The target is a peptidase S24/S26A/S26B/S26C domain-containing protein from Chelatococcaceae, possibly a single domain of it: MVLDPDMASEVVFVPLLEVIASAGPGIENSNPIAKDHLPFPRRWLEQLNLPVEFARFLDSRGDSMTETIKEDAICLSDIRWQRPRLDAIFVVVHNNDVRIKRIGRGMEGRVTLISDNPRYETETLTEPEARSLKIAGRVVWAGGRI

The starting minibinder is: EKTLEDMIYRILIFDGDDDDDDDPDEYMKKVPRKLIELLKNNPGFSLSDVLYVLSPYMFSELFEMYKKYLIEFYKHQ

Here is the predicted structure of the unmutated complex.
């Protein structure tokens, strides 16, 4: 199928970020880089109230957010979110790892990282860990095979 | 005694009961506005100091947006 000009304006291309885990000393990458761009309907971004310049895709890794986000899902994030919001799902960078977690608040206002898969333990961050936490965006959509 | 890092951290992690978060453009400006007020109240720090402390907390795309707003707001104070 060949896209005509009107159909091309209805599709936007969103960066797909490469997630690079630190593998050893001398490899540190706390800022993922785009490895591709994926088409996405403009109207769907509008319904999510998400301008295209702030939209980023990320491949889901592992099963820590199952059944909310399935293994191998592609997640769409809104990178405008710079503060944690209770019970929302975020792309977080912690110790050079990019992860998808639900953020909560424990006792004394401590930041918690919650995996929706009950096989995983909730992580309560110490003050130094919370200071090194980087919130890269809020996950607002996920898609993949059933 | 609080440091610039502590003050910026508290601005970044604050999730108070704020009902005007529904406007994405205004949401994007809240942290930059609070950082400008921090600079006004602490004249020993510069905009460069704030930008240096901010950059580890966010990805480069968001940092560039915050930097844009900070420069704009700083010129208009």

All structures and binding effects here are model predictions, and none is an experimental finding.

Binder D15, in a loop, grazes target R105; loop residue F59 packs against target N31, P32, V93, K134 and A136; and L62, in helix 4, rests on target Q82. Do D15->K, F59->Y and L62->K improve binding, or are they a liability? They are a predicted liability, with no reliable pose. The lysines may suit this arginine-rich surface poorly. The starting design remains the template, the best design so far, on which substitutions are made.

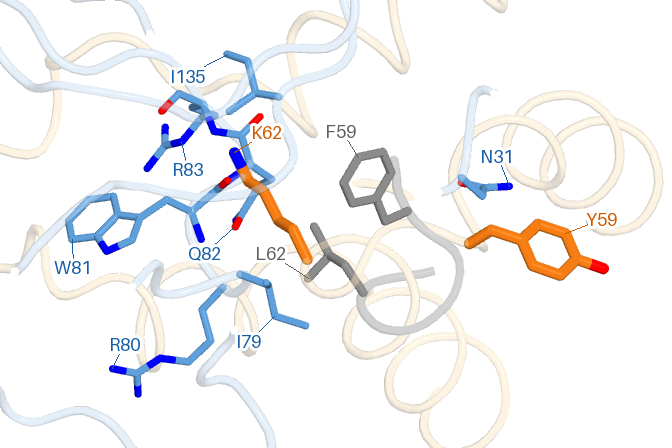
F59->Y and L62->K on the earlier pose near target N31, Q82 and I135, with old side chains gray, new ones orange and target residues blue. Only one of the repeated predictions is pictured each time, with dashes for its possible hydrogen bonds; the discussion ignores those that don't recur across predictions.

Binder D6, in helix 1, forms a salt bridge with target R131; Y27, in helix 2, lies against target W81; and F59 fills its patch around target A136. Would you expect D6->P, Y27->F and F59->L to loosen the hold? Yes, the predicted hold loosens, and the pose becomes uncertain. Proline removes the charge and could disturb the helix, though any of the three may contribute.

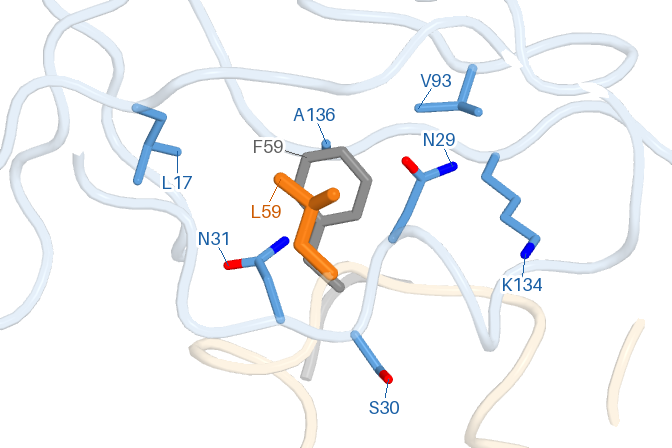
F59->L beside target N31, V93, K134 and A136.

Binder F14, in helix 1, has no steady contact, whereas F59 is well packed. Can you tell how binding shifts, if at all, with F14->W and F59->V? Predicted binding hardly shifts, so the template stays. The pose does move: W14 packs on target P84, I103, V111 and L133, while V59 only brushes target R56 and I79. The new hydrophobic packing may offset what is lost.

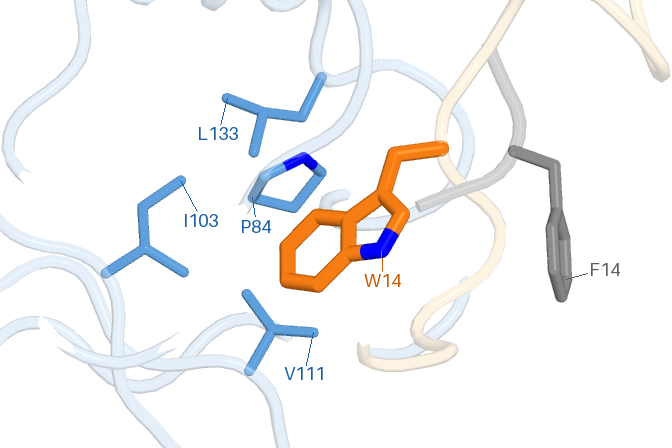
F14->W among target P84, I103, V111 and L133, with the old binder laid onto the new pose.

Binder L12, in helix 1, lightly touches target R83 and P84, and D25, in helix 2, has no steady partner. What do L12->I and D25->N do to the interaction? They loosen it in the prediction, leaving no dependable pose. So little original contact does not explain the loss.

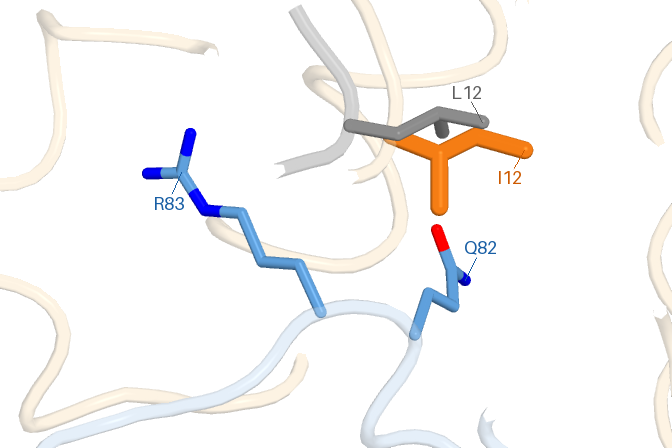
L12->I beside target Q82 and R83.

Binder D6 pairs with target R131, Y57 in helix 3 packs on the same arginine, and Y27 meets target W81. What would you expect from D6->Q, Y27->E and Y57->Q? Expect weaker binding, with the model unsure where the binder sits. Altering both partners of target R131 is a plausible cause.

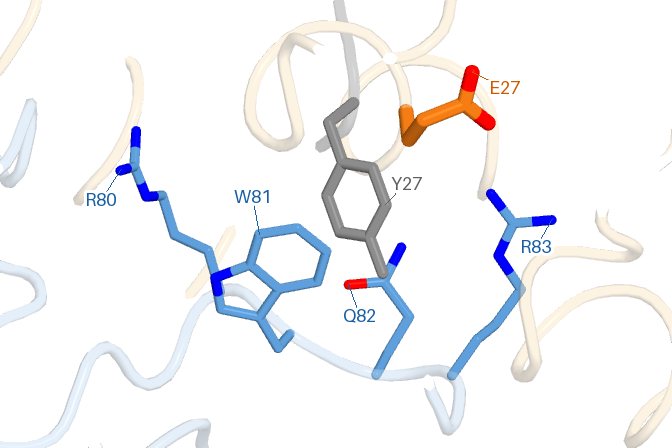
Y27->E on the earlier pose, near target W81 and R83.

Binder L12 grazes target R83 and P84, Y27 rests on target W81, and Y66, in helix 4, makes no steady contact. How would you characterise the impact of L12->N, Y27->Q and Y66->Q on the bound state? It is predicted to be destabilised, and no convincing pose emerges. These polar replacements may remove packing within the binder as well as against the target.

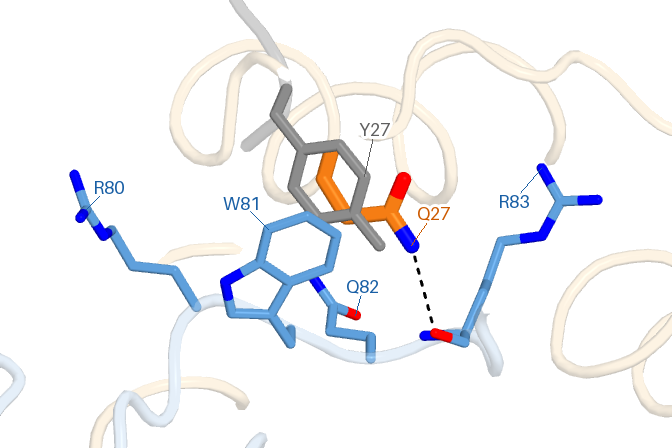
Y27->Q beside target W81 and R83.

Binder Y57 leans on target R131, while Y66 has no regular partner. Do Y57->F and Y66->L help binding or hurt it? They are predicted to hurt, and the pose is unreliable. Both remove a hydroxyl, but the contacts do not reveal which change matters.

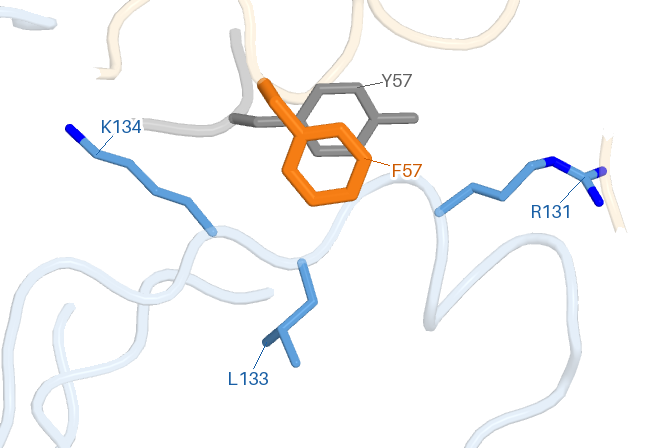
Y57->F near target R131, L133 and K134.

Binder Y9, in helix 1, packs on target A130 and R131, and Y27 on target W81. Would you expect Y9->F and Y27->E to loosen the hold? No, the predicted hold tightens, and this design becomes the template. Both new residues keep the same partners, while binder R10 loses its salt bridge to target E127 and its unfavorable proximity to target R131. Glutamate may suit the nearby arginines, but Y27->E also appeared in a weaker design, so it cannot take sole credit.

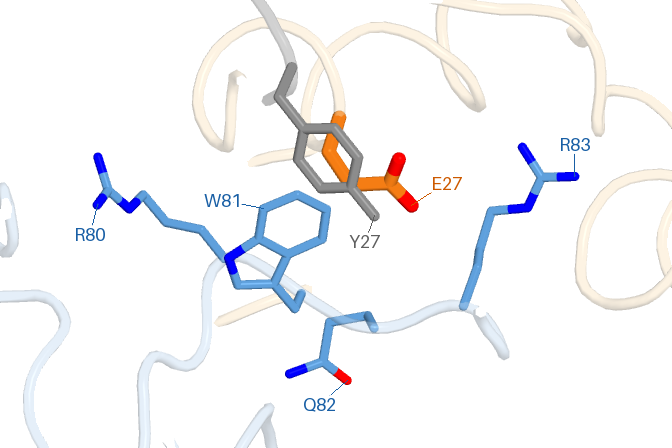
Y27->E next to target R80, W81 and R83.

Binder L12 skims target R83 and P84, and K30, in helix 2, sits near the like charge of target R83. How does binding shift, if at all, with L12->Y and K30->W? The prediction shifts downward, without a settled pose. Removing the repulsion is not enough, perhaps because the large rings crowd this spot.

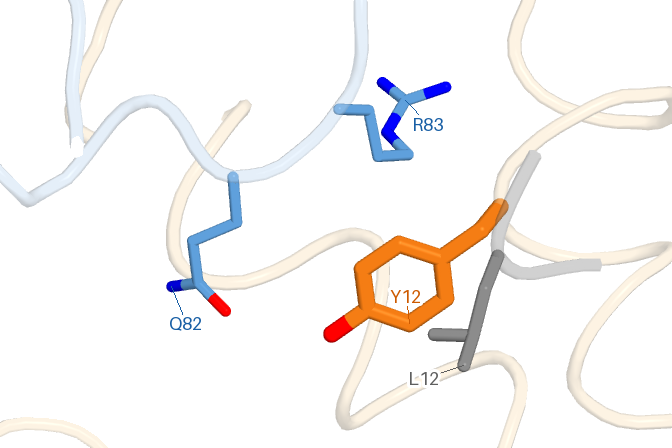
L12->Y beside target Q82 and R83.

Binder I13, in helix 1, packs on target V111, and loop residue M58 barely reaches target N29 and K134. What do I13->W and M58->I do to the interaction? They tighten the modelled interaction, giving a new template. W13 spreads across target P84, V111, A130, L133 and I135, and I58 meets target Q82, although binder E61 and M65 lose contacts with target N31 and F54, respectively. The indole probably fills a hydrophobic pocket that isoleucine only partly occupied, though it is not tested alone.

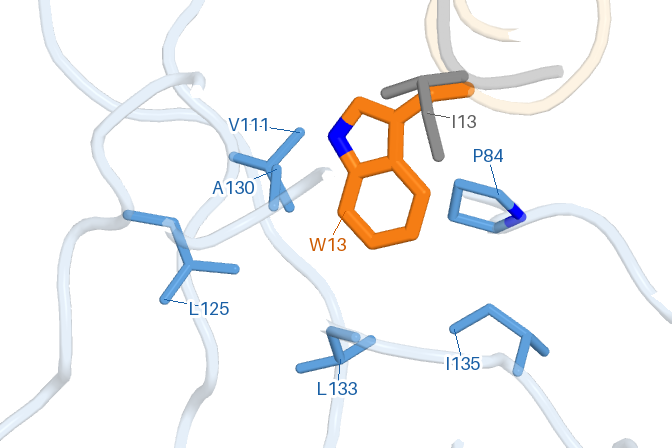
I13->W among target P84, V111, A130, L133 and I135.

Binder L12 still grazes target R83 and P84, F59 now packs on target P32, I79, K134 and A136, and L62 rests on target Q82. What would you expect from L12->I, F59->S and L62->G? Expect much stronger predicted binding; this becomes the template. I12 packs on target R83, and S59 hydrogen-bonds to target Q82 through both backbone and side chain while touching target A136. G62 hardly meets the target, but binder E61, M65 and Y66 gain packing on target R56, R80 and Q82, respectively. Smaller residues at 59 and 62 may let helix 4 settle closer. L12->I was earlier part of a weaker design, so its setting may matter.

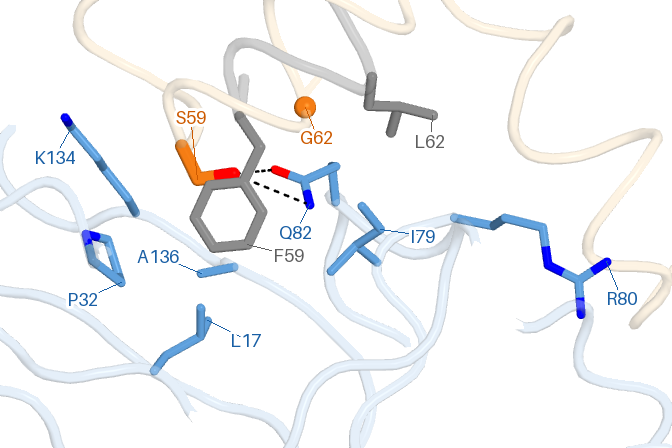
F59->S and L62->G near target I79, Q82 and A136.

In the binder's acidic loop, D19 brushes target R83 and D22 forms a salt bridge with target R138. How would you characterise the impact of D19->F and D22->E? The predicted bound state is about as stable as before, and the template stays. F19 finds no steady partner, E22 only skims target W81, and binder S59 loses its backbone hydrogen bond to target Q82. The contacts do not explain why these losses cost so little.

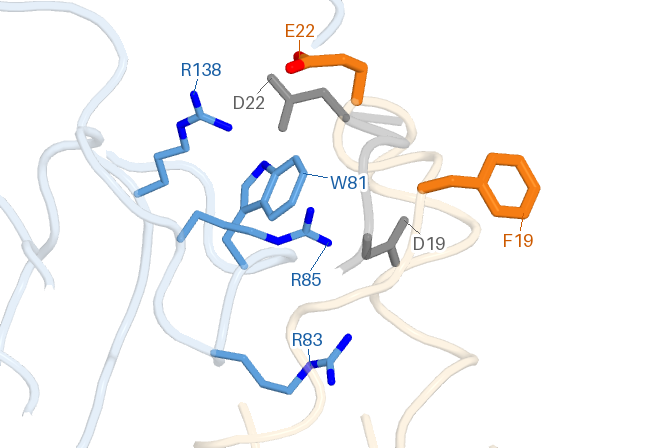
D22->E and D19->F near target W81, R83, R85 and R138.

Binder D19 brushes target R83, while E27 packs on target W81 and now forms salt bridges with target R83 and R85. Do D19->L and E27->Y improve binding, or are they a liability? They are a large predicted liability. L19 grazes target R85, and Y27 packs on target R80, W81 and R83, hydrogen-bonding to the R83 backbone. The salt bridges at 27 vanish, as does one between binder E5 and target R131. Since a hydrophobic residue at 19 was tolerated before, losing the glutamate seems the likelier cause.

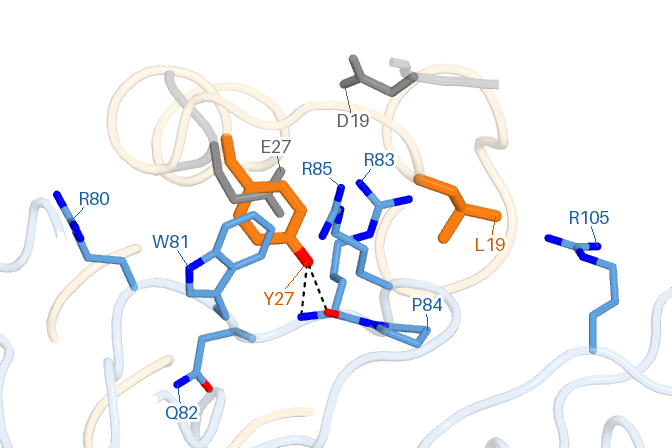
E27->Y and D19->L near target W81, R83 and R85.

Binder D19 lightly touches target R83, and Y66 now packs on target Q82. Would you expect D19->P and Y66->W to loosen the hold? Yes, the predicted hold loosens greatly. P19 has no steady contact, and W66 merely brushes target R83. That arginine gains binder P32 but loses packing from V31 and a backbone hydrogen bond from I11. A stiffer loop or a bulkier ring may disturb the fit here.

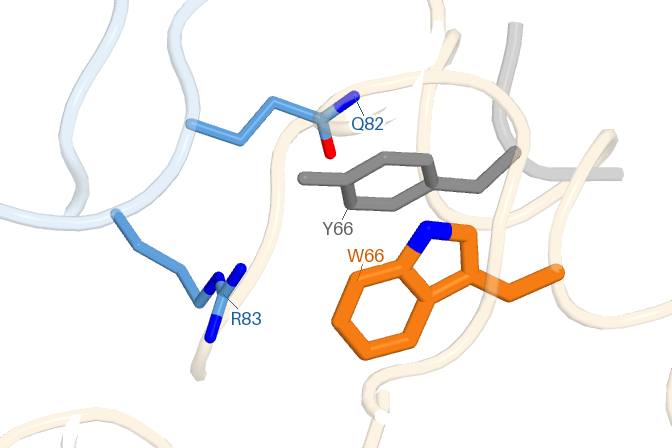
Y66->W beside target Q82 and R83.

Binder M65, in helix 4, packs on target R80. Can you tell how binding shifts with M65->F? The prediction shifts upward, and this design becomes the template. F65 packs on target I79, R80 and Q82, although binder E61 stops packing on target R56. This lone substitution earns the credit, probably because a broad, rigid ring covers the surface better than methionine.

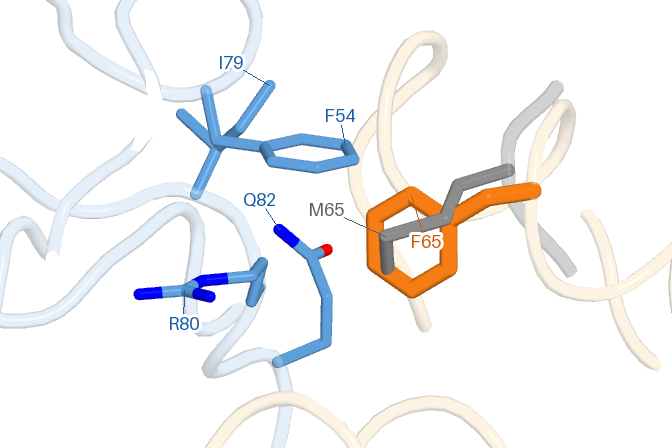
M65->F beside target I79, R80 and Q82.

Binder loop residue D21 hydrogen-bonds through its backbone to target R85, while S48 in helix 3 and K68 in helix 4 have no steady contacts. What do D21->P, S48->E and K68->S do to the interaction? They loosen it sharply in the prediction. P21 keeps the backbone bond, and E48 and S68 find no partners. Binder D20 gains a salt bridge to target R83, but binder E5, D22 and E27 lose theirs to target R131, R85 and R83, respectively. A reshaped acidic loop may be responsible.

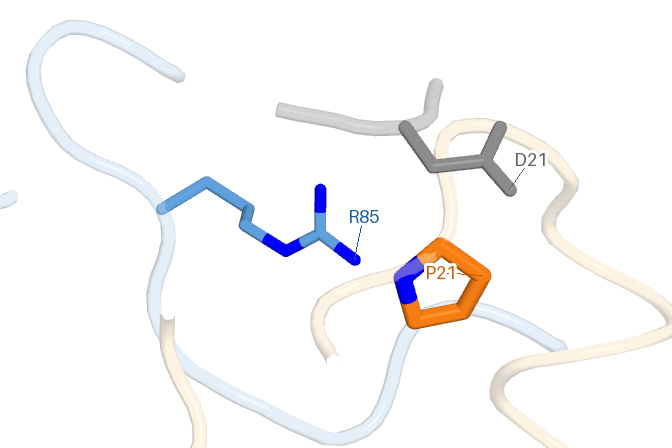
D21->P next to target R85.

Binder loop residue D23 skims target W81, and E61, in helix 4, forms a salt bridge with target R56 and packs on target I79. What would you expect from D23->S and E61->L? Expect far weaker predicted binding. S23 has no steady contact, and L61 keeps the packing but cannot pair with the arginine. Binder E5 and D22 lose salt bridges too, and I12 leaves target R83. Removing acids from a binder facing so many arginines is the likely cost.

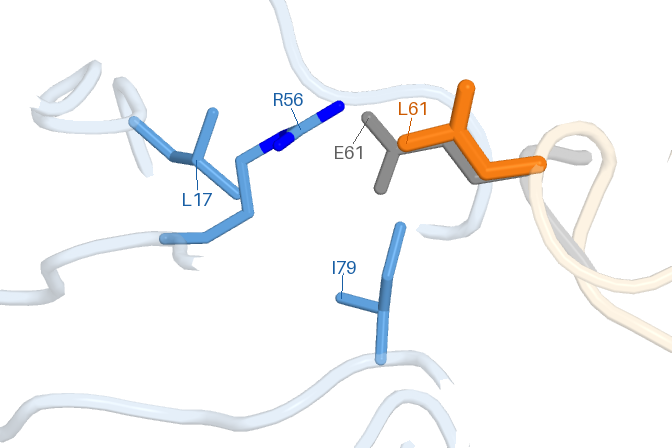
E61->L near target L17, R56 and I79.

Binder F9 packs on target E127, A130 and R131, and I12 on target R83. How would you characterise the impact of F9->L and I12->A? The modelled bound state is severely destabilised, and no pose can be trusted. Shrinking both side chains probably leaves helix 1 poorly anchored.

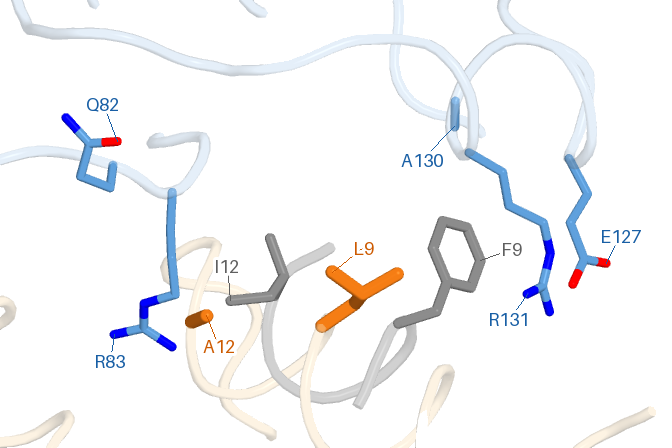
F9->L and I12->A on the earlier pose, near target R83, E127, A130 and R131.

Binder D21 makes its backbone bond to target R85, and P24, in helix 2, packs on target R80 and W81. Do D21->S and P24->R help binding or hurt it? They are predicted to hurt badly. S21 keeps the bond, and R24 keeps the packing while adding a salt bridge to target D78 and a hydrogen bond to the target L48 backbone. However, R24 lies near target R80 and R138, and binder V31 leaves target R83. Repulsion and the lost acid at 21 may outweigh the new bonds.

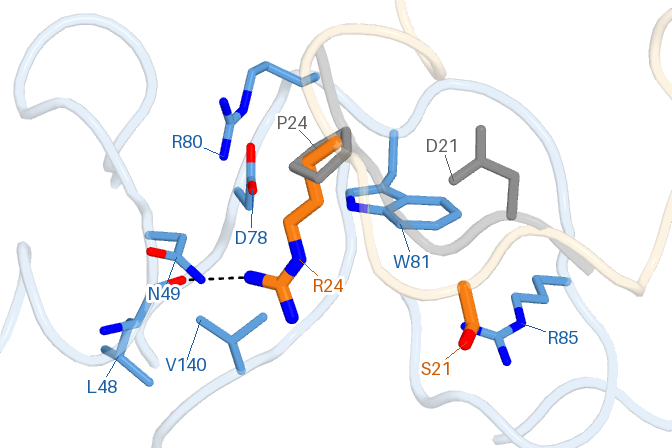
P24->R and D21->S near target D78, R80, W81 and R85.

The best design overall is the template made by M65->F, which also carries Y9->F, L12->I, I13->W, Y27->E, M58->I, F59->S and L62->G. It has a confidently modelled interface and is predicted to bind far better than the start: EKTLEDMIFRIIWFDGDDDDDDDPDEEMKKVPRKLIELLKNNPGFSLSDVLYVLSPYISSEGFEFYKKYLIEFYKHQ

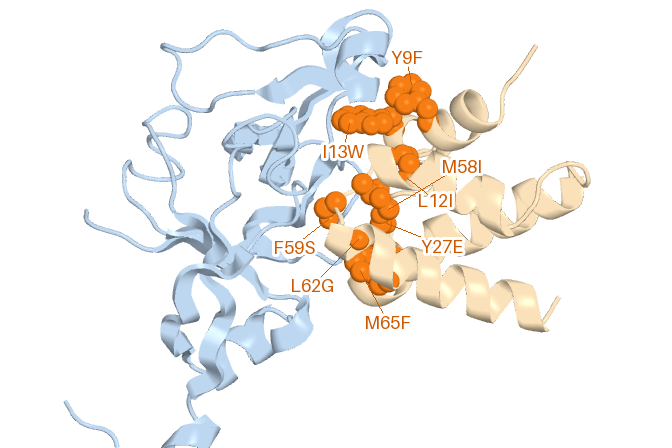
The final complex, with the target pale blue, the binder pale orange and side chains that differ from the start as orange spheres.

Against this target, the predictions favor hydrophobic anchors surrounded by acids. Helix 1 does best with tryptophan at 13 in the pocket around target P84, V111, L133 and I135, phenylalanine at 9 against target A130 and R131, and isoleucine at 12 on target R83. Along target I79 to Q82, the favored binder residues are proline at 24, phenylalanine at 65 and tyrosine at 66, with a small hydrogen-bonding serine at 59 and glycine at 62. Binder Y57 adds packing on target R131.

The target's arginines call for acidic partners: binder E5 and D6 for R131, D22 for R85, D25 for R80, E27 for R83 and E61 for R56. The predictions discourage removing these charges, replacing binder D21, adding positive residues near the arginines, or shrinking the helix 1 anchors. Most of this evidence comes from combined substitutions, and only the gain from phenylalanine at 65 is shown in isolation.